The target is oxepin-CoA hydrolase / 3-oxo-5,6-dehydrosuberyl-CoA semialdehyde dehydrogenase from Cyclobacteriaceae.

Here is its sequence, which may be one domain of the protein: MTSVEIAEKIQNLNSEQKPLFGRMSPQHMLEHLTITVKLSTGRIKIPEFSPSEKQLEMKRLLLDTEMDFPKGIKAPNDIGDLPELRHPNLDIAKEKLVQSLEEFEEKYKQKPDFKAIHPRFGYLNQEEWLRFHAKHFKNHFSQFGI

And here is the starting minibinder, 66 residues long: MNLSKPVAEALAKALRRRPDIFEVERIGDGKFRIRAAPGANKQYALLYMLVVADDIERYRAGLPVN

Predicted starting complex, target first:
């Protein structure tokens, strides 16, 4: 999954489009994905932790099998206020996502052994982050039929 | 799974919303038996449950969920 492929997939996304499931607007979705890519490059850092046995099993199921993210998880009613949008409009959010993916490609070209903390799975290497991003993007893109 | 009582109760409540995926049986105070529903994919049910439980634990600890 390349920055060029992602740019093509999002180019016709429009700000008025409603999700097929979940509550995110298109801009919330792109900004969420951008934050996650910035975690994988170290632009955004979180404290180190040791993943629990449950988190390691989630990692195995998601990263080491063909299984996709579960769609439309119905967590308890008190989870998931949407964050405030960080960018003035969707077009800028598209540009920032593509830029973050270009930075991911360059980061791991320059530092192939780099690892970054995933908030659920602990340190991931490049291959693990690529597998995560592929499934994470696929799930969120499916919210908008793309 | 070794969950605190409040997390176990919240998890059971959430999973009961998906009877197509889960069978949820109370077997004690704050204790539940959770199984994949007949015909449901067992690995999918396991992943679903683990994600929900982790989201509940993170929410109760004041950590981000997604």
């Amino acid at each position: 999954m390349t920055s060029v492929e992602i740019a093509e997939k999002i180019q016709n996304l429009n700000s008025e489009q409603k999700p097929l499931f979940g509550r995110m607007s298109p801009q919330h979705m792109l900004e969420h994905l951008t934050i996650t890519v910035k975690l994988s490059t170290g632009r955004i850092k979180i404290p180190e932790f040791s993943p629990s046995e449950k988190q390691l099993e989630m990692k195995r199921l998601l990263l080491d099998t063909e299984m996709d993210f579960p769609k439309g998880i119905k967590a308890p009613n008190d989870i998931g206020d949407l964050p405030e949008l960080r960018h003035p409009n969707l077009d800028i959010a598209k540009e920032k996502l593509v830029q973050s993916l270009e930075e991911f490609e360059e980061k791991y070209k320059q530092k192939p052994d780099f690892k970054a903390i995933h908030p659920r799975f602990g340190y991931l290497n490049q291959e693990e982050w690529l597998r995560f991003h592929a499934k994470h993007f696929k799930n969120h893109f499916s919210q908008f039929g793309i | 799974m070794n969950l605190s009582k409040p997390v176990a109760e919240a998890l059971a409540k959430a999973l009961r919303r998906r009877p197509d995926i889960f069978e949820v049986e109370r077997i004690g105070d704050g204790k539940f038996r959770i199984r994949a529903a007949p015909g449901a994919n067992k690995q999918y049910a396991l992943l679903y449950m683990l994600v929900v439980a982790d989201d509940i634990e993170r929410y109760r600890a004041g950590l981000p969920v997604n």

Every structure and binding effect I describe is a model's prediction, and none comes from an experiment.

Our first candidate changes the binder by L47I/V51D, and the predicted outcome for binding is a decline. Both swaps sit in the binder's second helix, one moving a side-chain branch toward the backbone and the other adding a charge. Neither design can be placed reliably on the target, so contacts offer no explanation. The starting design remains our best so far, the incumbent.

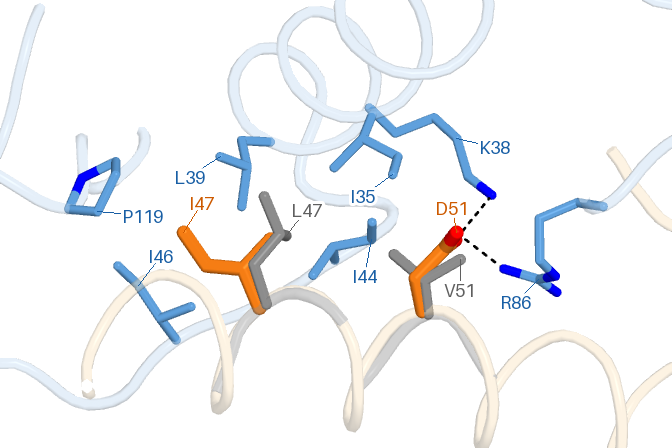
L47I/V51D near target Ile35, Lys38 and Leu39, with the old binder laid onto the new pose, old side chains gray, new ones orange and target residues blue. Only one of the repeated predictions is pictured each time, with dashes for its possible hydrogen bonds; a bond that most other predictions lack is treated as absent in the text.

Next we assess K13A/N66Q, and the computed verdict is inconsequential. Ala13, in the binder's first helix, finds no lasting partner, while Gln66 at the chain's end only grazes target residues such as His32 and Arg120. Such light contact may be why little changes, and neither swap is kept.

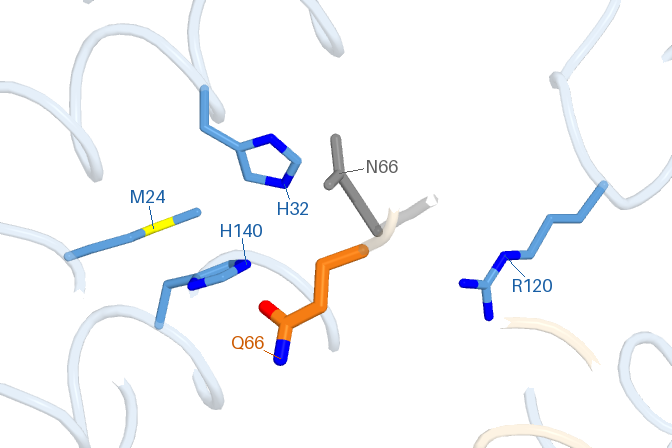
N66Q with target Met24, His32, Arg120 and His140.

Relative to the incumbent, Y48M does not appreciably alter the predicted association. The new methionine, in the second helix, rests against target Pro70 and Ile73. That is a reasonable nonpolar pairing, but we have no dependable picture of the starting tyrosine to compare it with. Tyr48 stays.

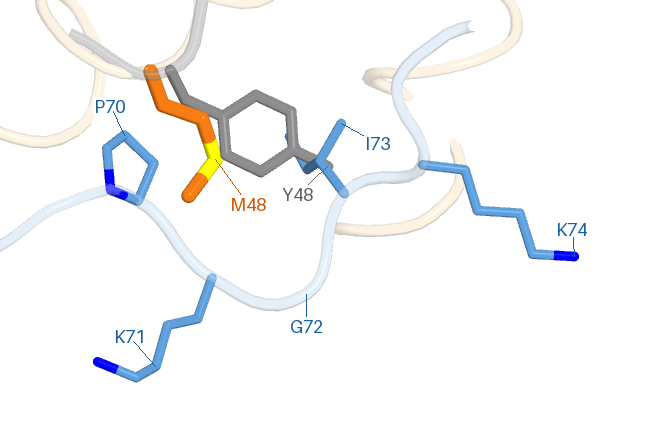
Y48M beside the target stretch from Pro70 to Lys74.

With Q43V, the binder's modelled hold on the target loosens. A long polar side chain in the second helix becomes short and branched. Valine is generally less comfortable in a helix, which might contribute, but the docking is uncertain both before and after. We keep Gln43.

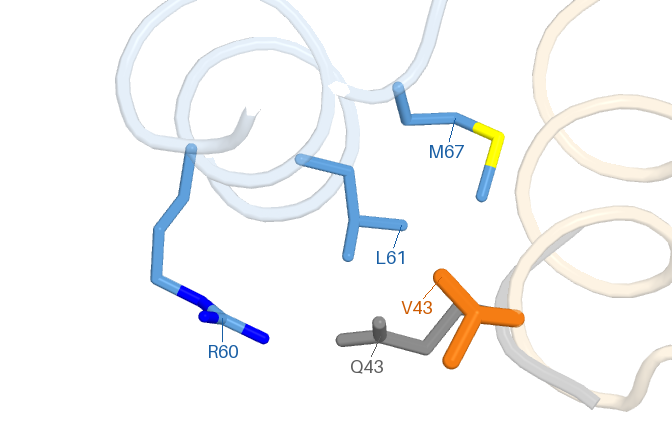
Q43V with target Arg60, Leu61 and Met67.

As for D55N, predicted binding improves. Where the aspartate had no clear placement, Asn55 on the second helix forms a hydrogen bond to target Arg120. You might expect an acid to suit arginine better, but an amide is cheaper to shield from water and can donate hydrogen bonds as well as accept them, which may be its advantage. This candidate becomes the incumbent.

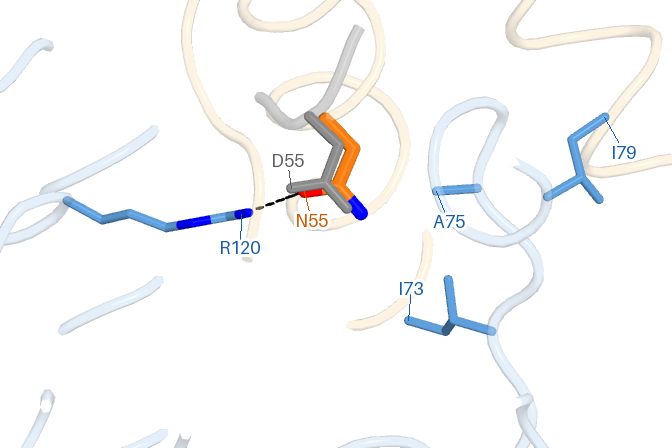
D55N with target Ile73, Ala75, Ile79 and Arg120.

Against that incumbent, Q43H seems to disfavor complex formation in the model. Binder Gln43 lies against target Met67, and with histidine the complex is no longer well defined. Since valine also lost, I suspect that glutamine's flexible reach fits here better than a ring or an early branch. The swap is dropped.

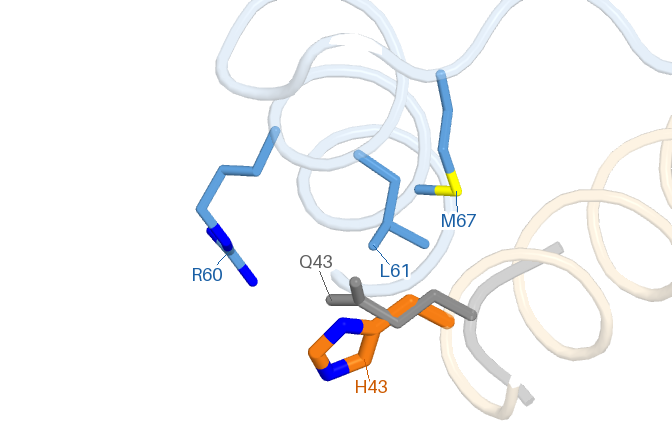
Q43H with target Arg60, Leu61 and Met67.

Now the binder receives L46P/R58L, and the predicted outcome is a steep decline. In the incumbent's second helix, Leu46 meets target Leu61, and Arg58 lies along target Arg120 despite their shared positive charge. The candidate has no reliable placement and is set aside. Proline probably disrupts the helix, though we cannot separate that from losing the arginine.

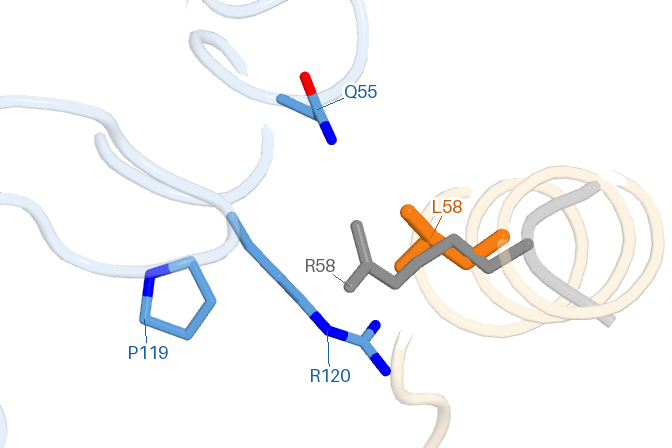
R58L near target Gln55, Pro119 and Arg120, with the variant laid onto the earlier design's pose.

For Y48L/D54Y, the computed verdict is strongly detrimental. Binder Tyr48 covers target Pro70 and Ile73. Further along the same helix, Asp54 hydrogen-bonds to target Gln55, touches Met58 and forms a salt bridge with Arg120. After the swaps, the docking becomes uncertain. Either the lost aromatic surface at 48 or the added bulk at 54 could be responsible, and the incumbent stands.

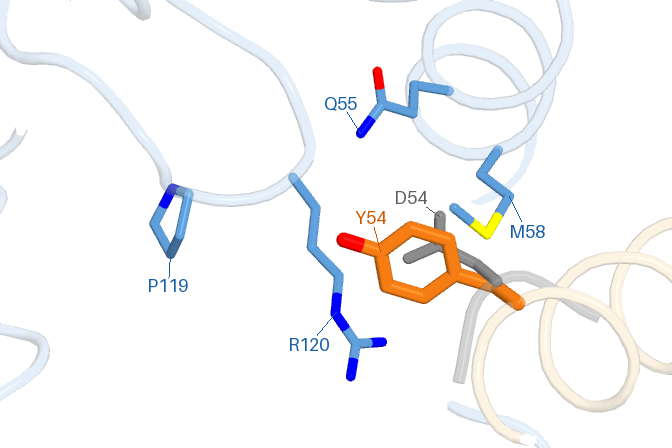
D54Y with target Gln55, Met58, Pro119 and Arg120.

Relative to the incumbent, L3W/L50G weakens the predicted association. Binder Leu3, in a loop, only brushes target Lys54, whereas Leu50 in the second helix nestles against target Lys54, Glu57 and Met58. Glycine removes that side chain and tends to destabilize helices, making it the likelier cause, although the candidate yields no trustworthy complex to check. Both leucines stay.

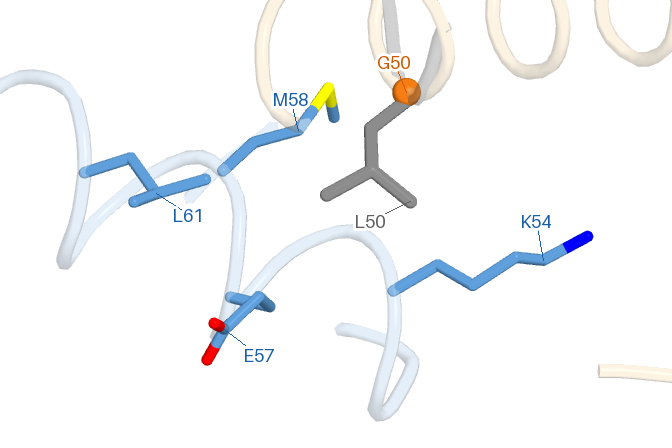
L50G near target Lys54, Glu57, Met58 and Leu61, with the variant laid onto the earlier design's pose.

With L46F/D54E, the modelled hold loosens. These look like gentle swaps: a larger hydrophobe where the binder meets target Leu61, and a longer acid where it meets target Gln55 and Arg120. Yet the binder loses its defined position, so perhaps size matters as well as chemistry at one or both sites. Neither goes forward.

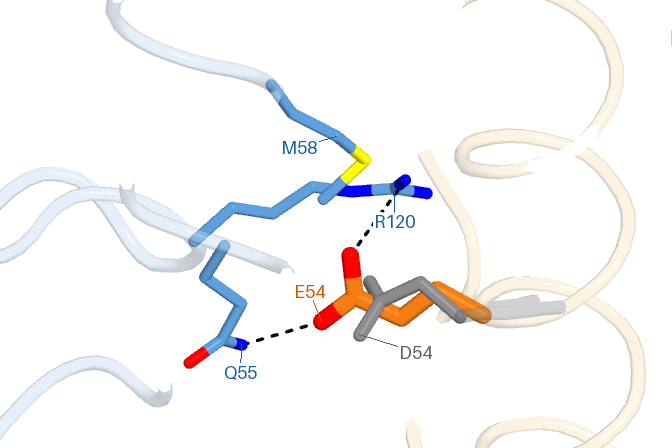
D54E with target Gln55, Met58 and Arg120.

When it comes to L47I/N66T, predicted binding suffers. Binder Leu47 sits among target Met58, Leu61, Met67 and Pro70, while Asn66 merely skims target His32 and Asn77. The candidate cannot be placed with confidence and is discarded. L47I has now appeared in two losing pairs, which suggests that leucine's shape matters, though neither pair isolates it.

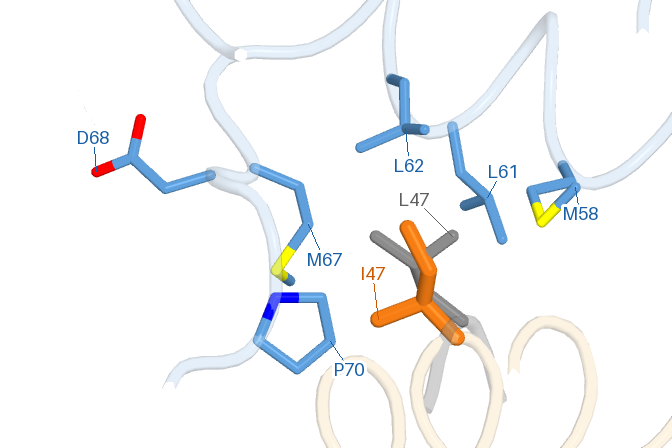
L47I with target Met58, Leu61, Met67 and Pro70.

Compared with the incumbent, I27N/D54N seems to favor complex formation in the model. Position 27, on the binder's first strand, has no persistent target contact in either form. Asn54 still touches target Met58, gives up the hydrogen bond to Gln55, and replaces the Arg120 salt bridge with a hydrogen bond. Binder Tyr59 also gains contact with target Asn77. A compact neutral amide may again be easier to bury, but the credit belongs to the pair, and both swaps are carried forward.

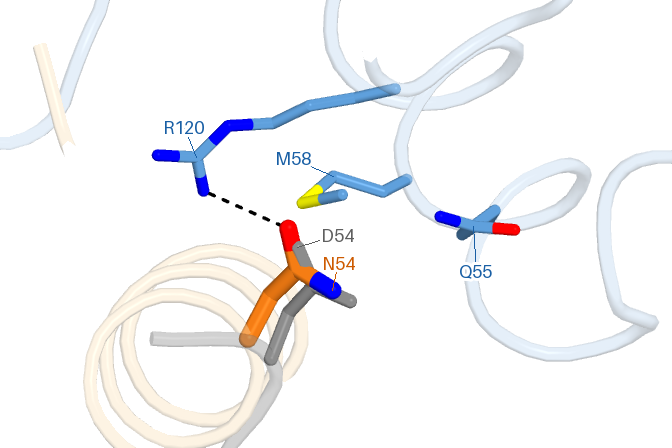
D54N with target Gln55, Met58 and Arg120.

The next change is Q43W/L50Y, and the outcome is a large predicted decline. Binder Gln43 now contacts target Leu61 and Met67, and Leu50 still lies against target Lys54, Glu57 and Met58. With two big aromatic side chains there, no convincing arrangement emerges. Crowding at either site is plausible, and we keep the incumbent.

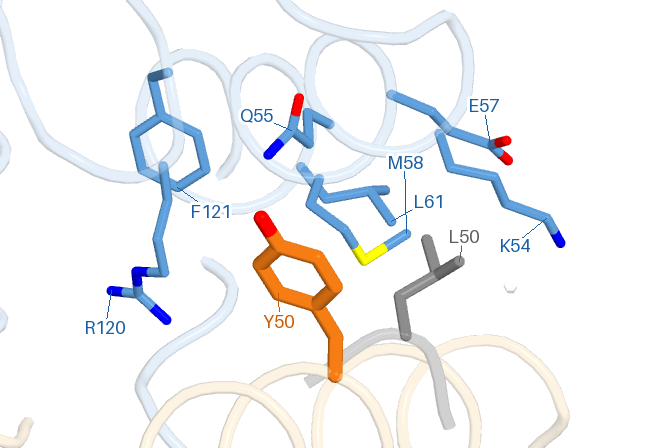
L50Y with target residues including Lys54, Glu57, Met58 and Leu61.

We turn to R58W/V65Y, where the computed verdict is severely detrimental. Binder Arg58 rests on target Arg120, while Val65, in the tail loop, hardly reaches target Ile79 and Arg120. The candidate's placement is unresolved, and it is dropped. Removing an apparent charge repulsion has now failed to help twice, each time alongside another swap.

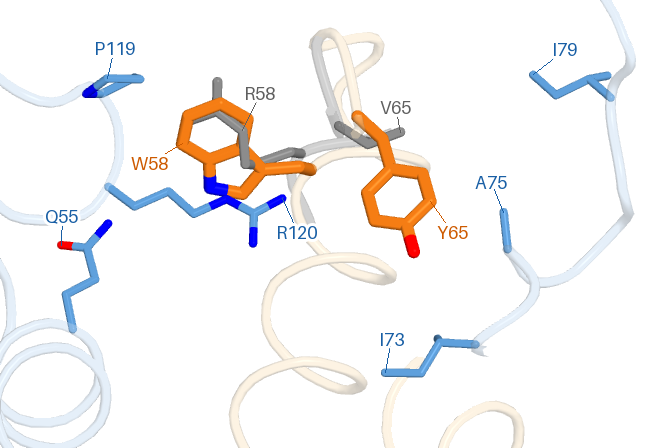
R58W/V65Y with target residues including Ile79, Pro119 and Arg120.

Relative to the incumbent, V51M strengthens the predicted association. Binder Val51 already touches target Met58, Pro70 and Ile73, and methionine keeps those partners while reaching Phe69. Its longer, flexible side chain probably fills this hydrophobic patch more fully. The gain comes even though binder Tyr59 loses its contact with target Asn77, and Met51 joins the incumbent.

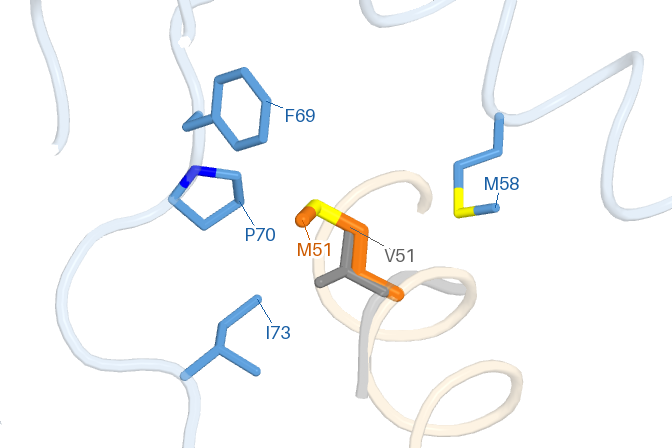
V51M with target Met58, Phe69, Pro70 and Ile73.

With K13E/V52A, the modelled hold tightens. Binder position 13 has no stable target contact before or after. In the second helix, Val52 pressed on target Ile73, whereas Ala52 only grazes Ile73 and Ala75. The gains appear elsewhere: binder Ala14 meets target Ala75, binder Arg17 meets target Asn77, and binder Asn55 hydrogen-bonds to the backbone of target Ala75. A smaller residue at 52 may let this target loop settle closer, although the charge reversal could also contribute. Both swaps are kept.

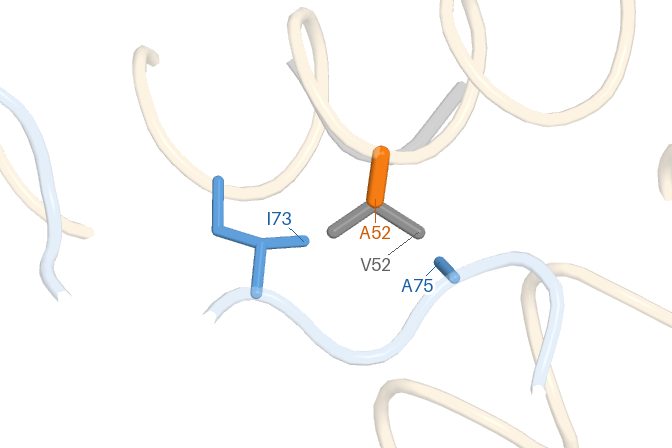
V52A with target Ile73 and Ala75.

In the case of N2Y, predicted binding is essentially unaffected. Asn2, in the binder's opening loop, lightly touches target Lys54. Tyr2 makes a backbone hydrogen bond to that lysine, while binder Arg17 loses contact with target Asn77. These differences may offset each other, and Asn2 stays.

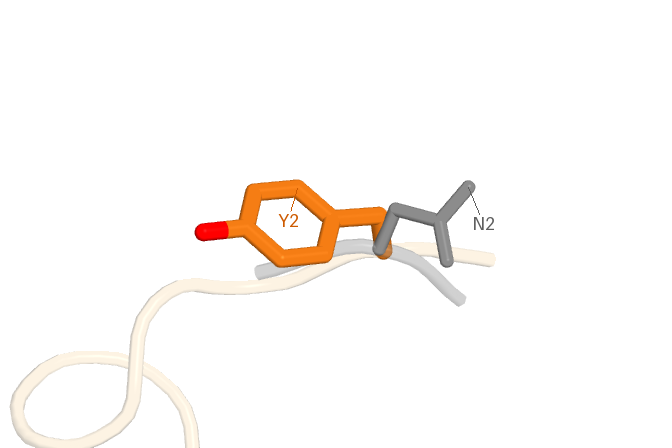
N2Y, with no target residue near enough to be drawn.

Against the incumbent, M51H/R58S seems to strongly disfavor complex formation in the model. His51 retains methionine's target neighbors, but places a polar ring among hydrophobic side chains. Ser58 scarcely reaches target Arg120 and lacks arginine's hydrogen bond to the backbone of target Pro119. Elsewhere, binder Ala10 and Glu13 gain contact with target Pro76, and binder Ala52 with target Ile73, while binder Met1, Ala14 and Arg17 lose packing contacts. Either swap could drive the loss, and neither is kept.

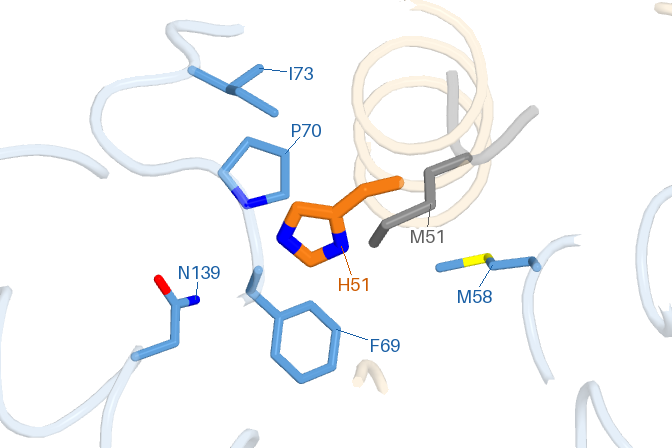
M51H with target Met58, Phe69, Pro70, Ile73 and Asn139.

Now the binder takes A14V, and the predicted outcome is a decline. In the first helix, Ala14 touches target Ala75, and valine extends that contact to Lys74 and Pro76. Binder Arg17 gains a hydrogen bond to the backbone of target Ala75, but binder Asn55 loses its own. Packing is also lost between binder Arg17 and target Asn77, and between binder Leu47 and target Met58. The extra bulk may nudge the central helix out of position, and Ala14 stays.

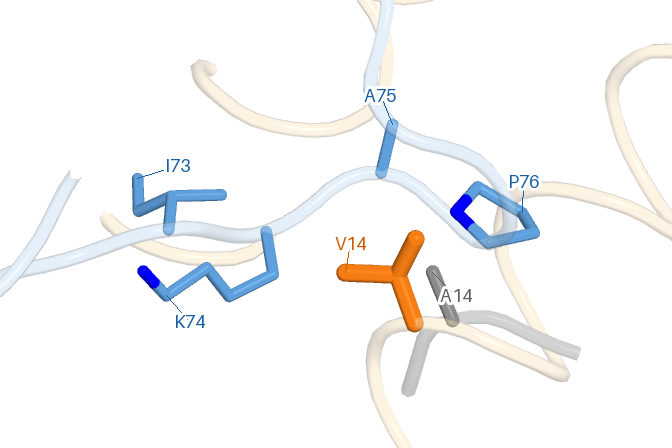
A14V with target Ile73, Lys74, Ala75 and Pro76.

The best design overall therefore carries K13E/I27N/V51M/V52A/D54N/D55N. It is predicted to bind far better than the start, with a confidently modelled interface.

Its sequence is: MNLSKPVAEALAEALRRRPDIFEVERNGDGKFRIRAAPGANKQYALLYMLMAANNIERYRAGLPVN

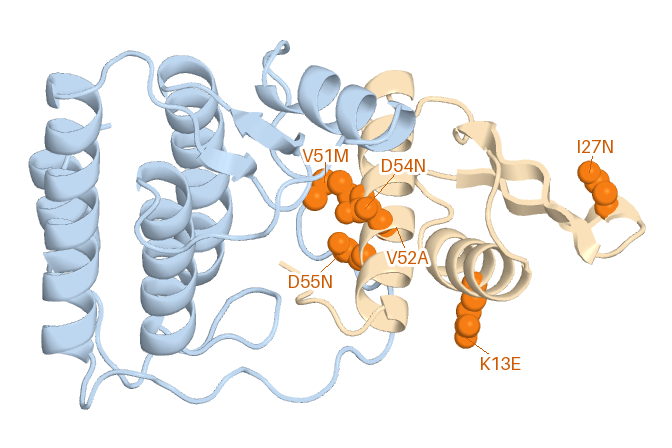
The whole final complex, with the target pale blue, the binder pale orange and side chains that differ from the start as orange spheres.

So what does this target want from a binder? The predictions favor a helix whose nonpolar face covers target Met58, Leu61, Met67, Phe69, Pro70 and Ile73. On the binder, that means leucines at 46, 47 and 50, tyrosines at 44 and 48, a flexible glutamine at 43, and a long, pliable hydrophobe at 51, where methionine helps on its own.

Further along, they favor compact neutral amides at binder positions 54 and 55, both hydrogen-bonding to target Arg120, with the cleaner evidence for Asn55. Binder Arg58 appears worth keeping despite the neighboring positive charge, since it lies along target Arg120 and bonds to the Pro119 backbone. The target loop from Lys74 to Ile79 is held by binder Arg17, Asn55, Ile56 and Tyr59, and seems to prefer small residues at binder positions 14 and, less certainly, 52. Binder Arg17, Tyr44, Ile56 and Tyr59 are never swapped, so their roles rest on modelled contacts alone.

The predictions disfavor valine or histidine at binder position 43 and valine at 14. From paired swaps, and so with less certainty, they also argue against proline or glycine in the contact helix, isoleucine at 47, polar residues at 51, bulky aromatics at 43, 46, 50 or 54, and giving up the arginine at 58.